Mutational analysis of a minibinder designed against a BON domain-containing protein

The target is a BON domain-containing protein from an unclassified member of the Elusimicrobiota, and the sequence used may represent just one domain of it.

Target sequence: MFKTRRILSALLLAGLALTAACTRNVQDEDLSDPAVKARIEAQLRGLPDLDMRYVSVDVNSGTATISGIVSTREQQRTIDRVARRTRGVEQVLNNLLIQE

The site lies mainly on β-strands, which contribute target residues V55, S56, D58, S67, G68, I69, L97 and I98. Loop residues R53, Y54, N95, Q99 and E100 and the helical residue K37 complete it. All structures and binding effects described here come from computation rather than measurement.

Starting design, an 84-residue helical minibinder: SLSENESPKEQKQIMKDFRKALKEVERAIKEREGRKFSSKEKRTFRKLKRYARVFKSLVQKGDPKNLDLLEHAYIQILKMMKRL

The predicted pose of the binder on its target:
Amino acid sequence: MFKTRRILSALLLAGLALTAACTRNVQDEDLSDPAVKARIEAQLRGLPDLDMRYVSVDVNSGTATISGIVSTREQQRTIDRVARRTRGVEQVLNNLLIQE
Amino acid sequence: SLSENESPKEQKQIMKDFRKALKEVERAIKEREGRKFSSKEKRTFRKLKRYARVFKSLVQKGDPKNLDLLEHAYIQILKMMKRL
Repeated sequence: MFKTRRILSALLLAGLALTAACTRNVQDEDLSDPAVKARIEAQLRGLPDLDMRYVSVDVNSGTATISGIVSTREQQRTIDRVARRTRGVEQVLNNLLIQE
Repeated sequence: SLSENESPKEQKQIMKDFRKALKEVERAIKEREGRKFSSKEKRTFRKLKRYARVFKSLVQKGDPKNLDLLEHAYIQILKMMKRL
């Protein structure tokens, strides 16, 4: 009885160590201000009909300030939502202007 | 595109021109404070002040990547001032 349980415990510990190694790699993502800014900008470039020449992103200690001019309130809301969902963003300050 | 097609020296000069433009915009807003406006003109003046605040913030940062945004904001400011 003791030998069987010791073997089972060793297999469980080995499997746990393998899981921990995989989890550690996922948690190494860069959350610095420049990296978070680049991540926001990359996500915004994926939005249809958004002209990135007229959008400015600044990140400071997890606070993203989004400045610019957009065509619609829908664009403003979508940019706000995308920025808030970006990893490393704790707060969004929305300074977007709507041109009509 | 000012951000793509202008040399660094030209971008620096254009940024200096926007700093001068900011002083002119601030003066123009101050001259219009206290005027009697229609309801439409009051809405336009509030919008003008919002644009000027964003314009000022971008001018103060001085980042040449924002030159196209600065130009666009300035054009909108001039259009609103013409309506007032």

The binder initially engages the site through its second and third helices. From helix 2, Y51 rests against target I69 and L97, V54 meets target L97, and K61 lies along target D58 and forms a salt bridge with it. From helix 3, N66 hydrogen-bonds to target S56, L69 covers target Y54, G68 and I69, and H72 contacts target Y54 and I69 while hydrogen-bonding to target Q99. All mutations are in the binder. Each mutant is built on and compared with the working design, meaning the best design up to that point.

The N5E mutation leaves predicted affinity essentially unchanged. Position 5 lies in a loop near the binder's N terminus, where neither asparagine nor glutamate makes lasting contact with the target, so the added charge has no evident partner. The starting sequence remains the working design.

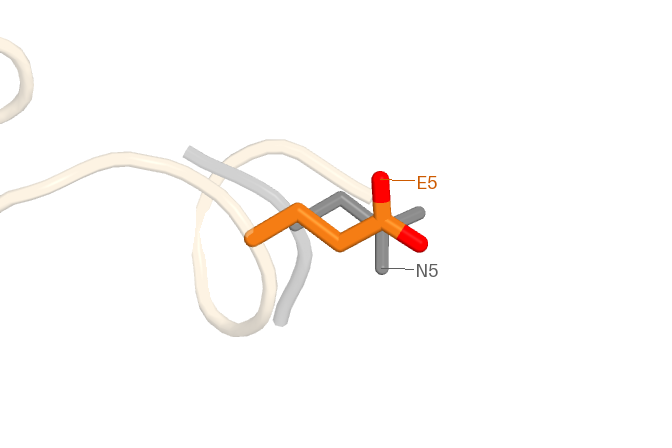
Close-up of N5E, with the old side chain in gray and the new one in orange; target residues, blue in the close-ups, are too distant to appear here. The close-ups each come from a single predicted structure, whose polar contacts are dashed; the text goes by what most predictions agree on, which may be fewer bonds.

The V54I mutant is predicted to bind much worse. Both side chains contact target L97 from helix 2, so the contacts alone do not explain the loss. One possibility is that valine already fills the available space and the extra carbon of isoleucine crowds it. Valine is retained.

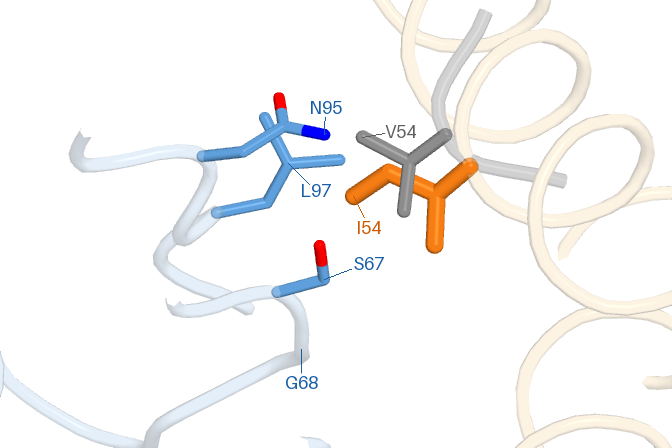
V54I with target S67, G68, N95 and L97.

With L58F, A73V and Q76L together, the modelled interface deteriorates sharply. In helix 2, L58 only grazes target S56, whereas phenylalanine presses against target S56 and S67. In helix 3, V73 gives up alanine's marginal contact with target I69, and L76 lies more fully against target Q99 than glutamine does. Meanwhile binder N66 loses its hydrogen bond to target S56, K61 its packing against target D58, and L69 its contact with target I69. The bulky ring may displace these neighbours, although its effect is not isolated. The mutant is discarded.

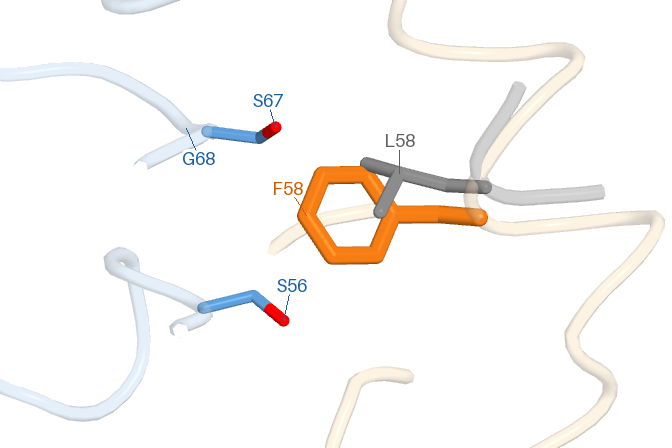
L58F with target S56, S67 and G68.

Combining R50K, A73M and Y74R is expected to enhance affinity. Methionine at position 73 reaches target I69, which alanine scarcely meets, and a salt bridge appears between binder K47 and target E100. Position 50 remains at the fringe of target L97, and position 74 has no stable target contact before or after. A longer nonpolar side chain against an isoleucine is a plausible source of the gain, but credit cannot be assigned to any one mutation. All three enter the working design.

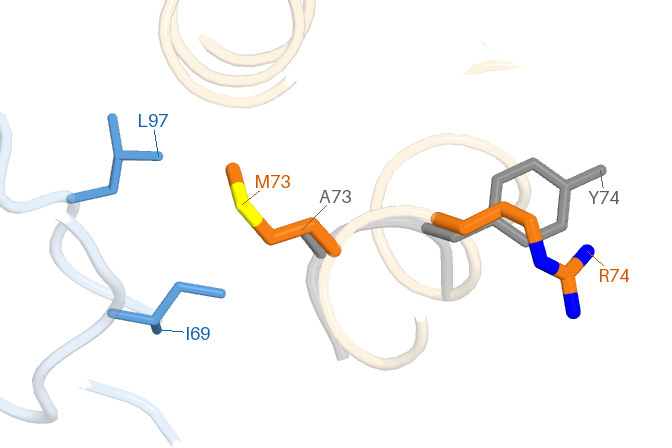
A73M and Y74R with target I69 and L97.

Predicted affinity is lower for D68N. Aspartate and asparagine at this helix 3 position both make only glancing contact with target Y54, which leaves the result unexplained by direct interactions. The negative charge may help within the binder or over a longer range. D68 stays.

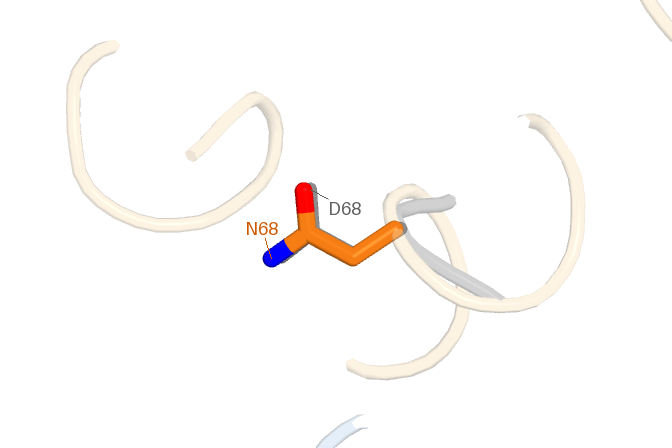
D68N, with no target residue near enough to be drawn.

The mutant carrying N66E, L69S and Q76Y is predicted to bind far worse, and no reliable complex is obtained. These helix 3 mutations replace the asparagine bonded to target S56, the leucine covering target Y54, G68 and I69, and a glutamine at the edge of target Q99. Serine is probably too small and polar to cover the leucine's patch, and glutamate cannot donate a hydrogen bond as asparagine can, though the effects are not separable. None is kept.

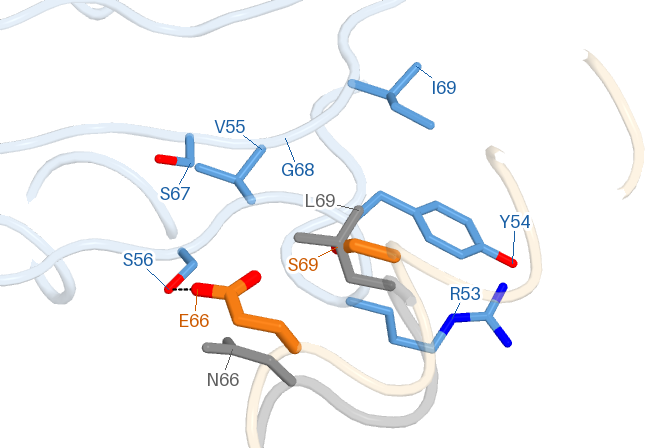
L69S and N66E with target R53, Y54, V55, S56, S67, G68 and I69.

Introducing K47H, K61M and M73N is expected to reduce affinity greatly, and the binder's placement becomes uncertain. In the working design, K47 and K61 pair with target E100 and D58, respectively, and M73 lies against target I69. The mutant gives up both lysine charges and puts a short polar group in place of the methionine. Any of these changes could contribute, and all are rejected.

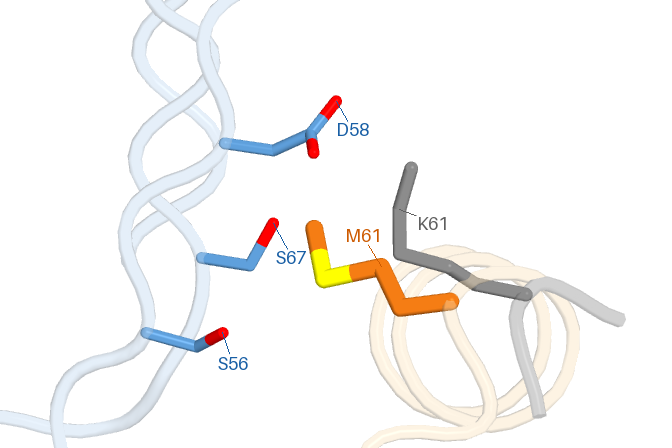
K61M with target S56, D58 and S67.

K47Y has no appreciable effect on predicted affinity. The helix 2 lysine's salt bridge to target E100 gives way to tyrosine packing against the same residue. The two interactions appear to be of similar value in this background, and the working design keeps K47.

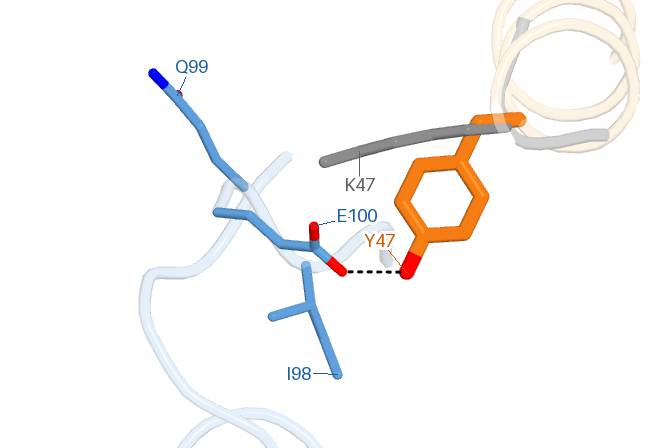
K47Y with target I98, Q99 and E100.

For R53L, L58V and L69E, predicted affinity is far lower, with no dependable binding geometry. Beforehand, binder R53 only brushes target N95, L58 rests against target S67 in the working design, and L69 spans target Y54, G68 and I69. Placing a carboxylate on that largely nonpolar patch would be costly, and valine may fall short of target S67, but neither explanation is tested separately. The original residues remain.

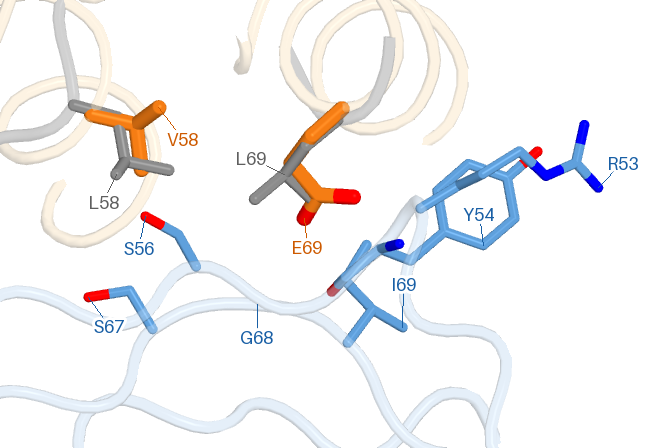
L69E and L58V, overlaid on the earlier design's pose, with target R53, Y54, S56, S67, G68 and I69.

The helix 2 combination K47H, Y51A and L58Y is predicted to bind much worse and cannot be placed on the target with confidence. It replaces the lysine paired with target E100, strips away the ring lying against target L97, and enlarges the residue facing target S67. A cavity at position 51 and crowding at position 58 are both reasonable inferences. The mutant is not carried forward.

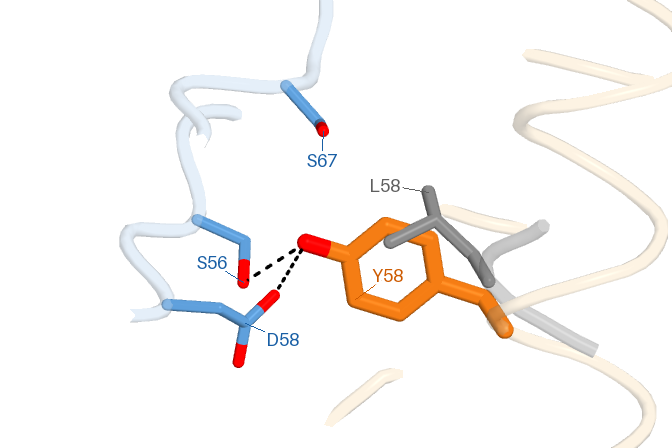
L58Y with target S56, D58 and S67.

E6L, M15L and K50R together leave the modelled interface about as favorable as before. Position 6, in a loop, and position 15, in helix 1, make no persistent target contact with either residue, and arginine at position 50 skims target L97 just as lysine does. Because this mutant reverses R50K without evident cost, that mutation is probably not the main source of the earlier gain. The working design is unchanged.

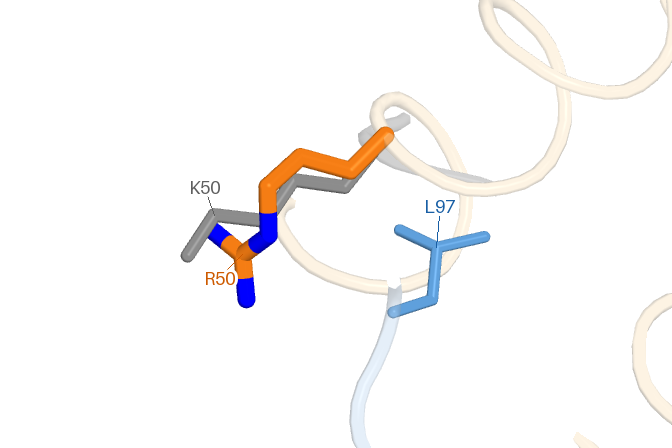
K50R with target L97.

V54A is expected to reduce affinity. Alanine retains only a trace of valine's contact with target L97. Binder K47 gains packing against target E100, and Y51 a hydrogen bond to the backbone of target I98, but these apparently do not compensate. Taken with V54I, the result suggests a close size requirement at position 54, and valine is again retained.

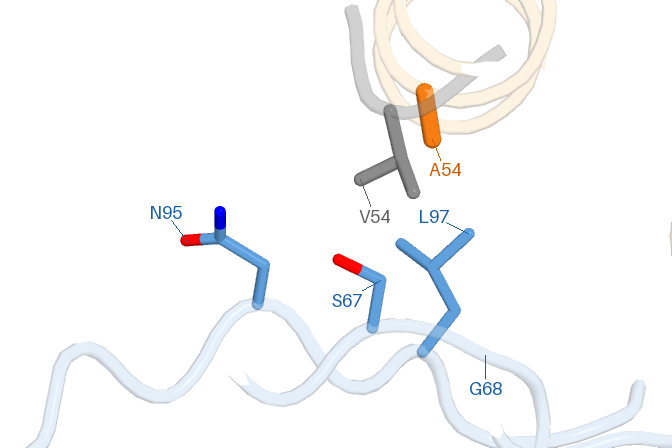
V54A with target S67, G68, N95 and L97.

When V54I, L58R and L69F are combined, the modelled interface deteriorates severely and no trustworthy arrangement emerges. Each mutation enlarges a side chain already in contact, with target L97, with target S67, and with target Y54, G68 and I69, respectively. Since V54I alone causes a large predicted loss, the mutant says little about the other two individually. It is set aside.

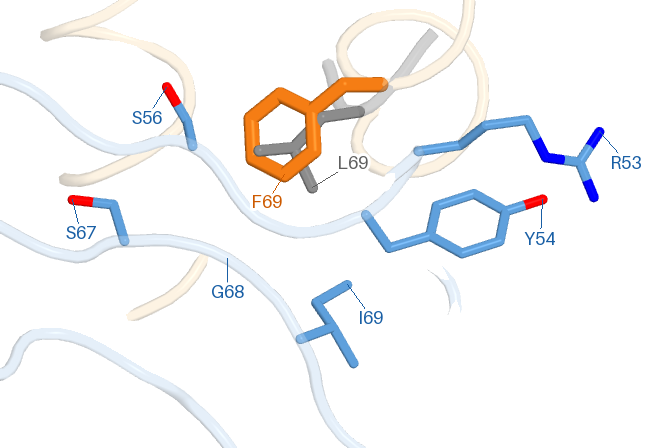
L69F with target R53, Y54, S56, S67, G68 and I69.

The Q76W mutant is predicted to bind about as well as the working design. Tryptophan makes fuller contact with target Q99 than glutamine does, but the salt bridge from binder K47 to target E100 disappears. The gain and loss may cancel, and Q76 is kept.

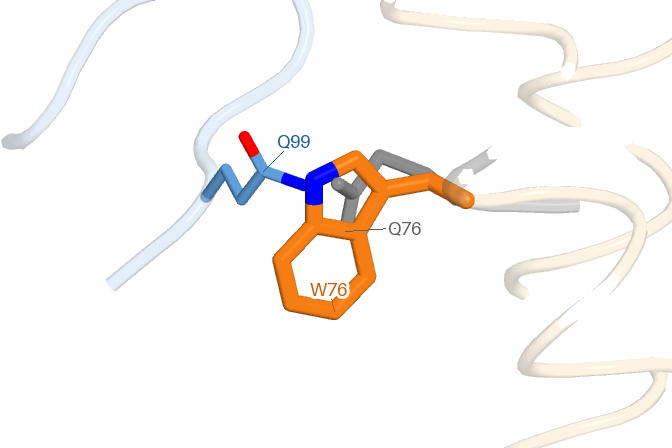
Q76W with target Q99.

With Y51M, the modelled interface improves. Tyrosine in the working design contacts target L97, whereas methionine reaches both target I69 and L97. Elsewhere, binder K47 gains packing against target E100, V54 meets target N95, and Q76 hydrogen-bonds to the backbone of target E100. A flexible nonpolar chain probably fits between the two aliphatic residues better than a rigid ring, letting neighbouring positions settle against the target. This mutant becomes the working design.

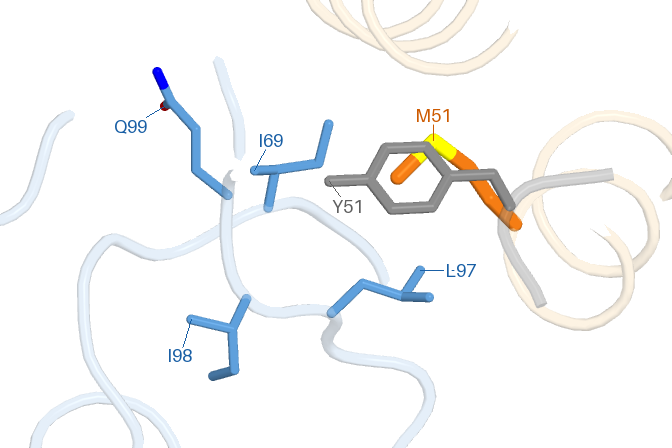
Y51M with target I69, L97, I98 and Q99.

Predicted affinity falls steeply with K50S and Q76M. Lysine 50 now lies against target L97, which serine hardly reaches. Methionine 76 contacts target I69 and Q99 but cannot reproduce glutamine's hydrogen bond to the target E100 backbone. Binder K47 and M80 also lose their packing against target E100, and M51 loses target I69. The end of the target strand appears less well held, although the share of each mutation is unknown. Neither is adopted.

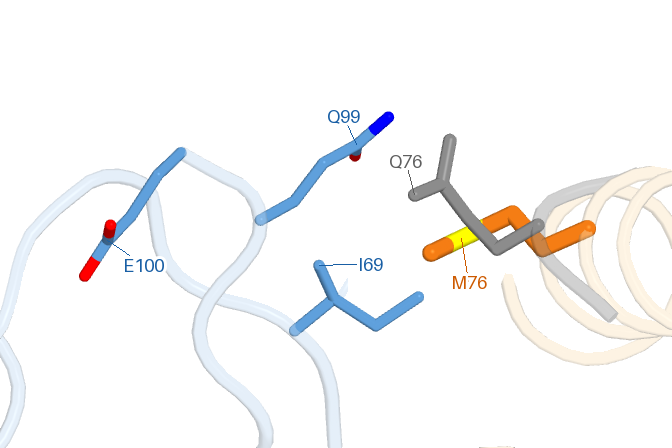
Q76M with target I69, Q99 and E100.

Q76K on its own is predicted to bind worse. Lysine likewise trades the backbone hydrogen bond for contact with target I69 and Q99. Binder M51 again loses target I69, K47 its packing against target E100, and V54 its contact with target N95. Glutamine seems to matter more once it forms a hydrogen bond, which it lacked when tryptophan was tolerated. Q76 remains.

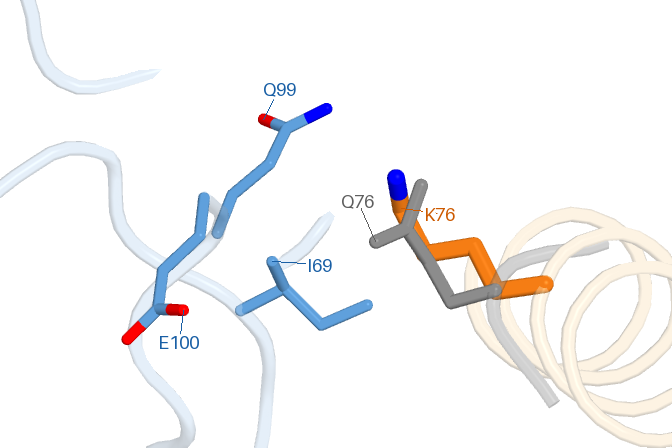
Q76K with target I69, Q99 and E100.

H72W is expected to reduce affinity substantially. Tryptophan preserves the helix 3 histidine's contacts with target Y54 and I69, but merely leans on target Q99 where histidine forms a hydrogen bond. Binder K47 loses both its packing and its salt bridge with target E100, and M51 loses target I69. The larger ring probably disturbs the surrounding fit as well as removing a polar anchor, and histidine is retained.

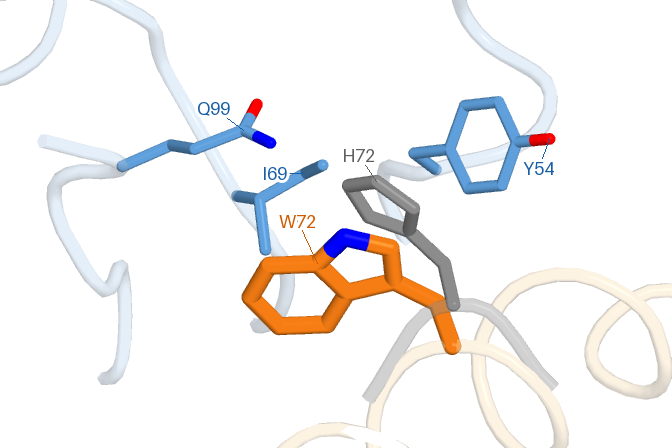
H72W with target Y54, I69 and Q99.

Predicted affinity is higher for R32L with K47Y. Position 32, in helix 1, has no stable target contact as either residue. Y47 gives up the salt bridge to target E100 but lies against target L97 and E100 and hydrogen-bonds to the backbone of target I98. Binder Q76 shifts its hydrogen bond from the target E100 backbone to target Q99, while V54 loses target N95 and M73 loses target I69. K47Y made no difference earlier, so the intervening Y51M may have given the ring room, although a contribution from R32L cannot be excluded. Both mutations are carried forward.

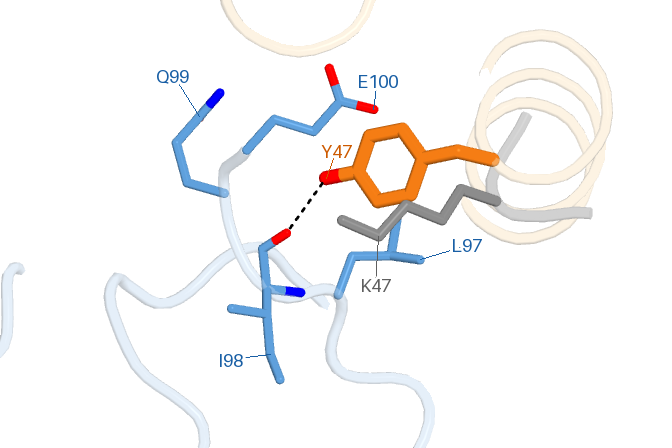
K47Y with target L97, I98, Q99 and E100.

This mutant is the best design overall, differing from the start by R32L, K47Y, R50K, Y51M, A73M and Y74R. It is predicted to bind far better than the starting design, and its interface is modelled with confidence.

Final design: SLSENESPKEQKQIMKDFRKALKEVERAIKELEGRKFSSKEKRTFRYLKKMARVFKSLVQKGDPKNLDLLEHMRIQILKMMKRL

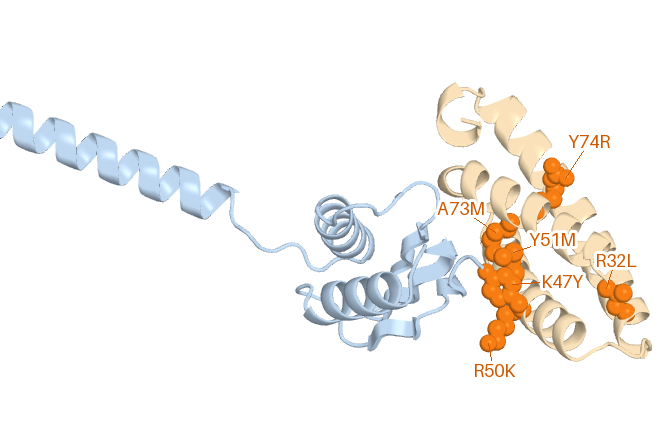
The whole final complex, with the target in pale blue, the binder in pale orange and side chains that differ from the start as orange spheres.

For this target, the predictions favor a closely fitted nonpolar center with polar partners around it. Target L97 is covered by binder Y47, K50, M51 and V54. Position 51 favors flexible methionine over tyrosine, position 54 favors valine over both alanine and isoleucine, and tyrosine at position 47, alongside M51, can also bond to the target I98 backbone. Binder L58 meets target S67, and L69 covers target Y54 and G68. Every mutant replacing either leucine fares much worse in the models, though always with other mutations present.

Among the polar positions, the predictions favor binder H72 and Q76 as hydrogen-bond partners for target Q99, and retention of D68. The final model also has binder N66 bonded to target S56, and salt bridges from binder K61, D63 and R83 to target D58, K37 and E100, respectively. The predictions argue against adding bulk at positions 54 and 72, trading established hydrogen bonds for extra packing, and probably placing polar or charged side chains at position 69.